# Fitting a minibinder to a phosphoesterase

The site on this phosphoesterase from Oceanirhabdus poses a mixed chemical problem. Nonpolar side chains lie among charges of both signs, mostly on a helix and its neighboring strands. A binder has to cover the greasy surface while giving the nearby polar groups suitable partners.

Target sequence: MKIAVLSDTHGNKSMMSRAVEKIQHCDVVIHLGDNDRDVEYLRRYIELPFHVVRGNCDFGSKAPNELLQHVGGKKILMTHGHKYNVKYSLMRLIYRGEEADADIILFGHTHAPMKEYNQNTLIMNPGSVGNPRMGPATIGLIEIKGEVIQSSIVEI

Starting binder, 86 residues: MPRLSEESIRELERLMEAGEFEEFKRRALEVMRELGEESGESGEAYLERKILLFGGSAEELFRSEENAYYVFKYLKHRYEKLRRRR

Predicted complex (target, then binder):
Amino acid sequence: MKIAVLSDTHGNKSMMSRAVEKIQHCDVVIHLGDNDRDVEYLRRYIELPFHVVRGNCDFGSKAPNELLQHVGGKKILMTHGHKYNVKYSLMRLIYRGEEADADIILFGHTHAPMKEYNQNTLIMNPGSVGNPRMGPATIGLIEIKGEVIQSSIVEI
Amino acid sequence: MPRLSEESIRELERLMEAGEFEEFKRRALEVMRELGEESGESGEAYLERKILLFGGSAEELFRSEENAYYVFKYLKHRYEKLRRRR
Repeated sequence: MKIAVLSDTHGNKSMMSRAVEKIQHCDVVIHLGDNDRDVEYLRRYIELPFHVVRGNCDFGSKAPNELLQHVGGKKILMTHGHKYNVKYSLMRLIYRGEEADADIILFGHTHAPMKEYNQNTLIMNPGSVGNPRMGPATIGLIEIKGEVIQSSIVEI
Repeated sequence: MPRLSEESIRELERLMEAGEFEEFKRRALEVMRELGEESGESGEAYLERKILLFGGSAEELFRSEENAYYVFKYLKHRYEKLRRRR
């Protein structure tokens, strides 16, 4: 199971096209919001299932604030992160993942990539496709092979 | 040396409800170390890793009552998971 994780695309079609080139071999795409409507653009070029959550800039969106889904036999908590104040501390988000028995916690909002493990739980921010804070635009890639979770942050 | 137990968790709750935040911080760090030891790690290595992940430093992790509350909830939940394995 190969998972592409995108966040904070902010309507940047040029950078989204670069991201599309990097994820053609994936089985599923996760979009963490800002802006969830960018999924409409991405779907023109990617014929894969999408999981989508809304961000703080996605006013009026019908996408949920949070998803908890089984993907590749792993329980994945998906959130933009703004509701958990992730710019200030990960403590609330980590507790939510602990409460949900998540194997993977995905968040955005900070526009800064992050990949860490808390016990056997992967915590990842893919960075920003459309508006990175420092350094290059990035995406997340996750591969699930049985019980093993492999992850990377990829420059686009 | 106190062993990690249900009483450890109840003590943390009492300290937080009583507003005894300095004692809460000390005891919470001790409980976190004990959780690491129960998991087969060095308690100090476990504690350092969790502090960095959760807040960057112990000072930042406990800078607000809200953060302290979520530290308590996390420790309680981890203890309950550990107990189910016993």

At the start, binder L53, F54, V71 and Y74 cover the patch around target M91 and I94, while binder Y70 and K73 lie against target Y95. Binder E66 pairs with target R92, and binder R78 and K81 with target E98.

Nothing is measured in a lab: every structure and every effect on binding is a computer prediction. Each candidate carries one mutation in the binder and is compared with the current lead, initially the starting design.

## R63→Y

R63→Y, in the binder's fourth helix, is predicted to improve binding. Arginine only grazes target Y88, whereas tyrosine forms a hydrogen bond with target R92. A neutral hydroxyl plausibly suits that positive neighbor better than another positive charge does. Binder H77 also gains a hydrogen bond to the backbone of target E98. This candidate becomes the current lead.

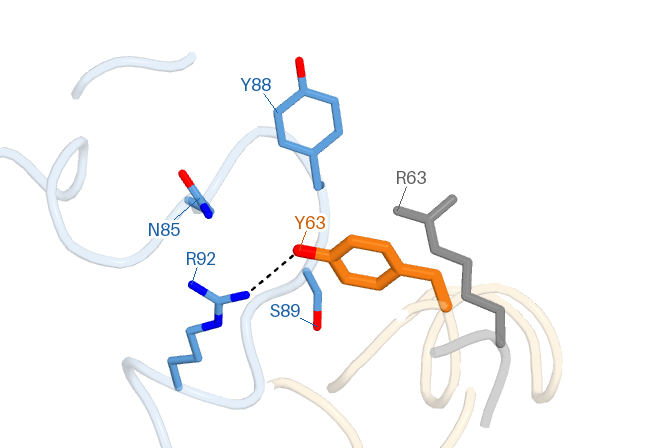
R63→Y beside target N85, Y88, S89 and R92, with the old side chain gray, the new one orange and target residues blue. Throughout, dashed lines are the polar contacts of just the one model drawn; some don't hold up in repeat predictions, and the text doesn't count them.

## E60→R

Predicted affinity is much higher with E60→R, in the same helix. Glutamate has no lasting contact, but arginine rests against target Y88 and hydrogen-bonds to the backbone of target K87 and Y88. Backbone carbonyls accept hydrogen bonds, which arginine can donate and a charged glutamate cannot. The mutation is carried forward.

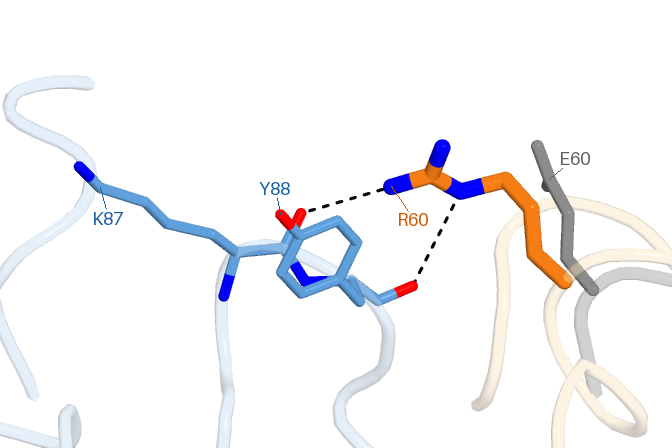
E60→R with target K87 and Y88.

## R83→K

R83→K, late in the fifth helix, is predicted to be harmless, with no real gain either. Neither side chain keeps contact with the target, and the charge is unchanged. The current lead retains arginine.

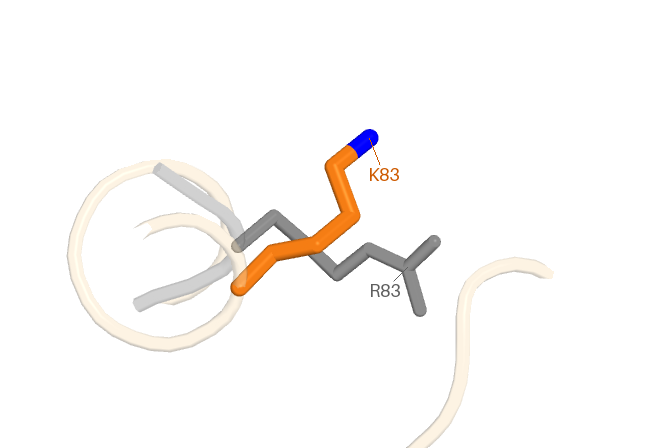
R83→K, with no target residue near enough to draw.

## Y63→R

The reversal Y63→R is predicted to bind worse. In the current lead, the tyrosine hydrogen-bonds to target N85 and lies against target Y88, while arginine finds no steady partner. Tyrosine stays, its predicted advantage holding with R60 present.

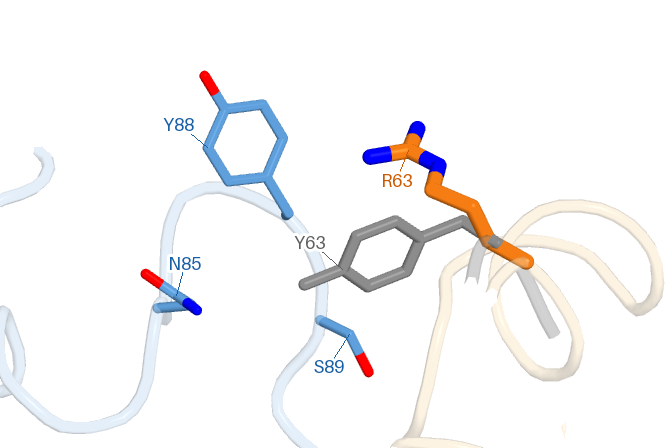
Y63→R near target N85, Y88 and S89.

## G55→M

G55→M, in the third helix, is predicted to impair binding severely. Glycine sits just within reach of target Y88 and S89. With methionine the complex cannot be modelled reliably, so its contacts are unknown. There may simply be no room for a long side chain, and glycine is kept.

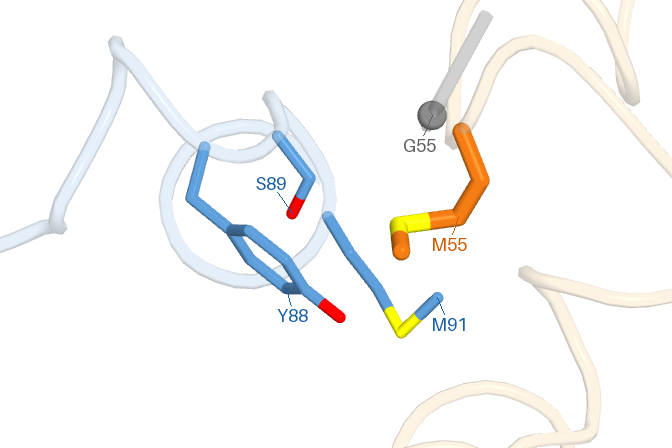
G55→M beside target Y88, S89 and M91.

## L61→F

With L61→F, predicted affinity is far lower. Leucine, on the fourth helix, nestles against target M91, but the phenylalanine candidate has no dependable binding arrangement. Both residues are hydrophobic, so the ring's bulk or shape is the likelier problem. Leucine remains.

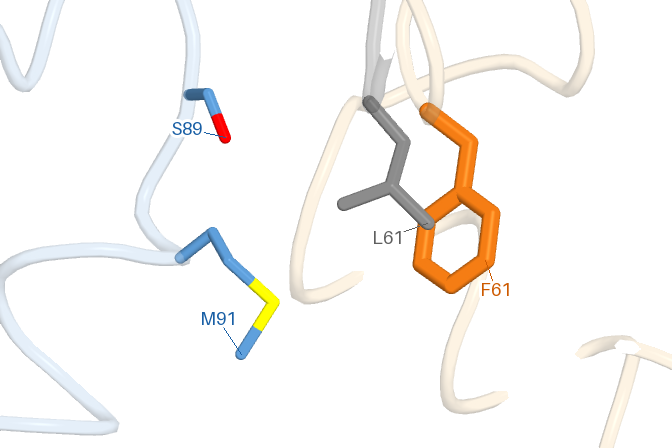
L61→F with target S89 and M91.

## V71→F

V71→F, in the fifth helix, is predicted to be harmful. Valine and phenylalanine both touch target M91, so the contacts alone do not explain the loss. The larger ring may crowd a space that valine already fills. It is not adopted.

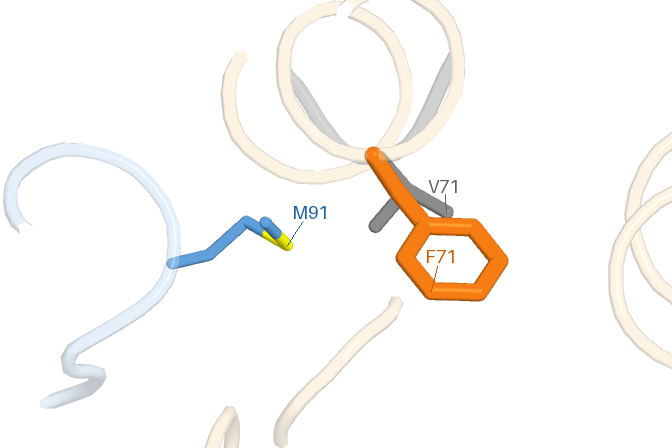
V71→F next to target M91.

## R60→Y

The R60→Y candidate is predicted to bind much worse. Arginine's hydrogen bonds to the backbone of target K87 and Y88 disappear, as does its packing against Y88, and tyrosine makes no lasting contact. A rigid ring probably cannot follow the path of the flexible arginine. R60 stays.

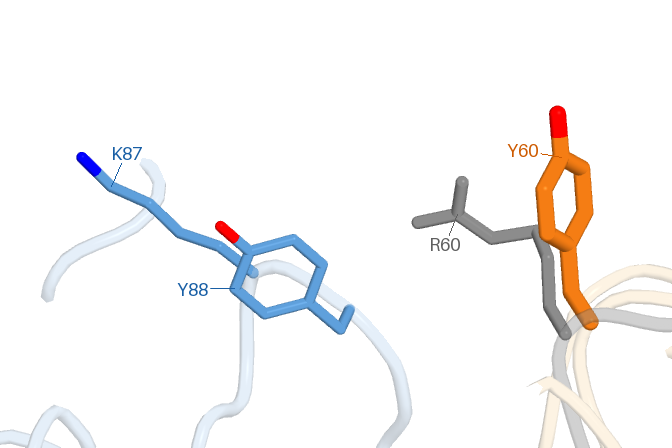
R60→Y near target K87 and Y88.

## F54→M

Predicted affinity is lower for F54→M, in the third helix. Methionine preserves the hydrogen bonds from the binder backbone to target S89, L90 and M91, and still covers target M91 and I94. It loses phenylalanine's contact with target N118, although binder E66 gains packing against target R92. The broad ring seems to fill this space more completely, and it is retained.

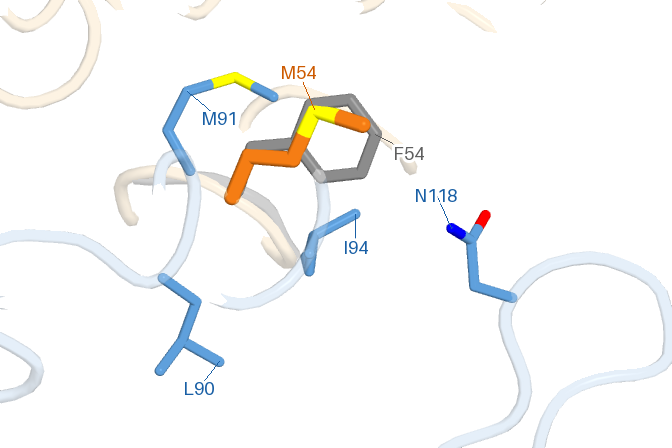
F54→M among target L90, M91, I94 and N118.

## K50→Q

K50→Q, also in the third helix, is predicted to impair binding. Lysine hydrogen-bonds to target N118 and Q119, whereas the shorter, neutral glutamine reaches only N118. Binder F54 also loses its contact with N118. Lysine's length and charged tip likely help it span these amides, and the current lead is unchanged.

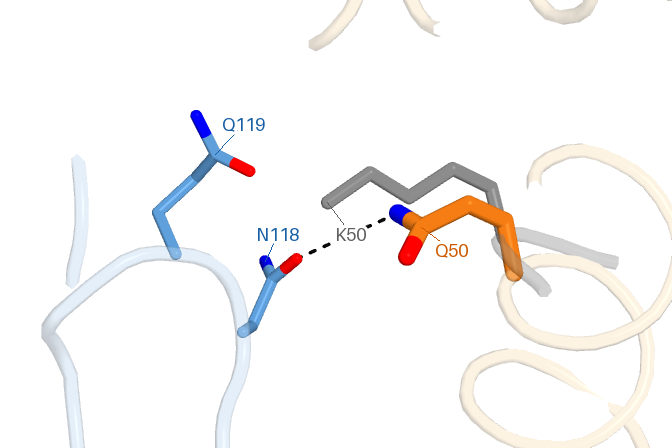
K50→Q with target N118 and Q119.

## S64→D

S64→D, in the loop between the fourth and fifth helices, is predicted to be helpful. Serine has no steady partner, while aspartate forms a salt bridge with target R92. Around it, binder Y63 and N67 gain hydrogen bonds to R92, and binder E66 packs against it. The new charge may hold this flexible arginine where its other partners can reach it. This candidate is the new current lead.

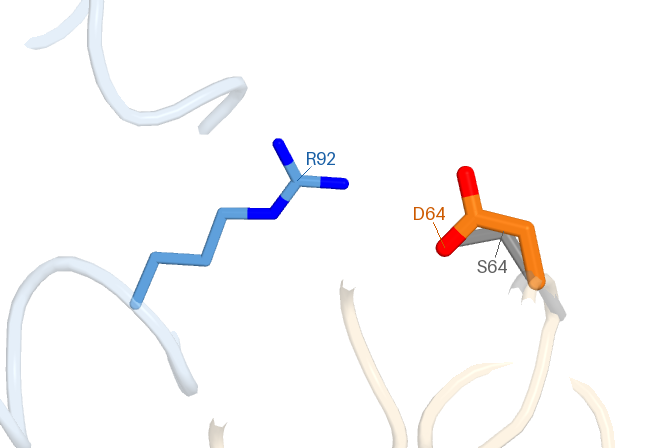
S64→D beside target R92.

## R78→K

Predicted affinity is essentially unchanged by R78→K, in the fifth helix. Lysine keeps the salt bridge and packing with target E98 but gives up contact with target Q119. Binder K50 also loses its bond to Q119, and binder Y74 its contact with target I94. Those losses appear tolerable here, with the charge pair intact. The current lead keeps arginine.

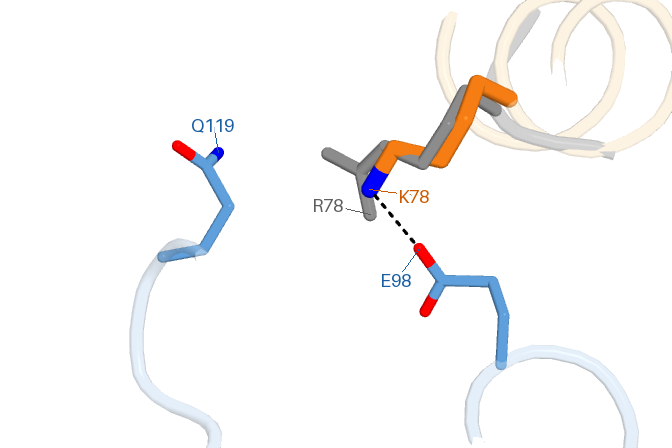
R78→K with target E98 and Q119.

## Y63→E

Y63→E is predicted to be very harmful. Glutamate packs against and hydrogen-bonds to target Y88, but lacks tyrosine's bonds to target N85 and R92. The salt bridge from binder D64 to R92 also goes, along with the bonds from binder N67 to target S89 and R92. Another acid beside D64 may disrupt the network through repulsion or the loss of the ring. Tyrosine stays.

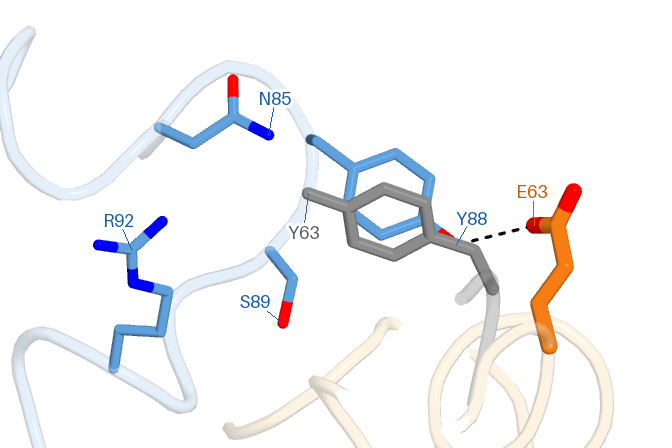
Y63→E among target N85, Y88, S89 and R92.

## F54→H

Predicted affinity falls sharply with F54→H. Histidine hydrogen-bonds to target S89 and the backbone of L90, and touches L90 and M91. However, phenylalanine's packing against target I94 and N118 is lost, as are the backbone-to-backbone bonds. Binder K50 lets go of target Q119, and binder R60 no longer rests on target Y88. Together with methionine, this suggests a need for both breadth and nonpolar character. F54 remains.

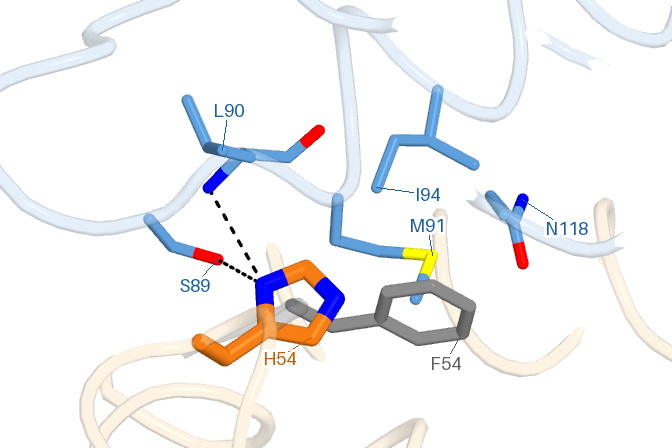
F54→H among target S89, L90, M91, I94 and N118.

## D64→T

D64→T is predicted to bind far worse. Threonine makes no lasting contact in place of aspartate's salt bridge to target R92, and binder Y63 and N67 lose their bonds to that arginine. The drop is larger than the gain over serine, so threonine's branched shape may add a cost in this loop. Aspartate is kept.

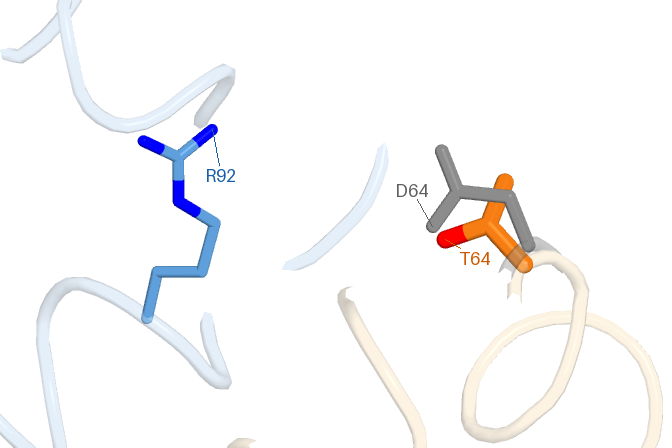
D64→T near target R92.

## R60→E

Restoring glutamate with R60→E is predicted to impair binding. Arginine lies against target Y88 and bonds to its backbone, while glutamate only brushes target Y88 and S89. As with tyrosine, the likely cost is the loss of a donor that reaches the backbone. Arginine stays.

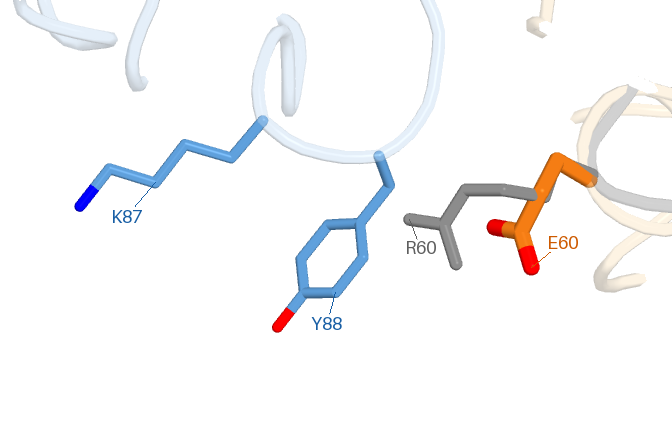
R60→E with target K87 and Y88.

## D64→L

For D64→L, predicted affinity is much lower. Leucine cannot replace aspartate's salt bridge to target R92, and the binder's placement becomes too uncertain to read contacts from. Serine, threonine and leucine all trail aspartate, which points to the value of its negative charge. The mutation is dropped.

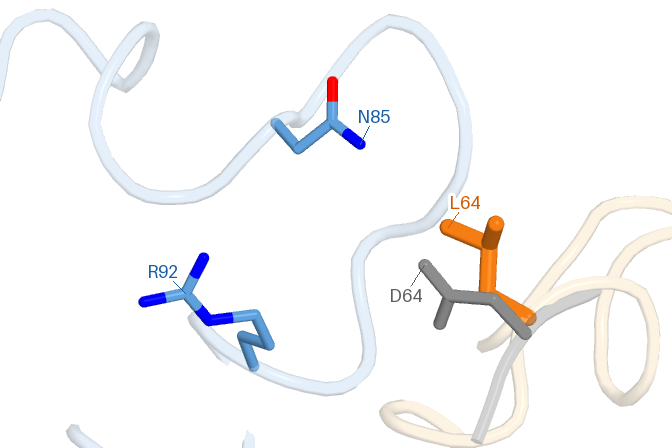
D64→L near target N85 and R92.

## What this target wants from a binder

The best design combines E60→R, R63→Y and S64→D. It is predicted to bind far better than the start, with a confidently modelled interface.

Final binder: MPRLSEESIRELERLMEAGEFEEFKRRALEVMRELGEESGESGEAYLERKILLFGGSAERLFYDEENAYYVFKYLKHRYEKLRRRR

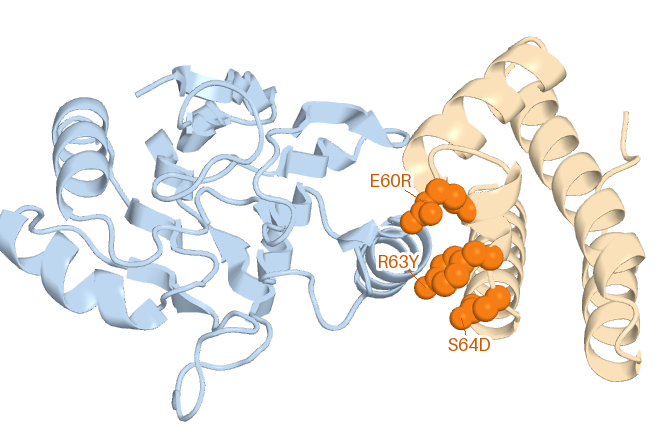
The final complex, with the target pale blue, the binder pale orange and side chains that differ from the start as orange spheres.

The predictions favor a closely fitted nonpolar center over target M91 and I94. On the binder, that means phenylalanine at 54 and moderately sized aliphatic residues at 61 and 71, supported by the untested L53 and Y74. They disfavor phenylalanine at 61 or 71, a long side chain in place of G55, and a slimmer or more polar residue at 54.

Around target Y88 and R92, they favor arginine at binder position 60 to reach the target backbone, tyrosine at 63 to combine packing with hydrogen bonding, and aspartate at 64 to pair with R92 alongside binder E66 and N67. Placement matters as much as charge: an acid is favored at 64 but best avoided at 60 or 63. Tyrosine at 60, arginine at 63 and the neutral residues tried at 64 also lower predicted affinity.

Elsewhere on the rim, lysine is preferred to glutamine at binder position 50, facing target N118 and Q119. Either arginine or lysine serves at 78, opposite target E98, and the same exchange makes no evident difference at 83, away from the interface.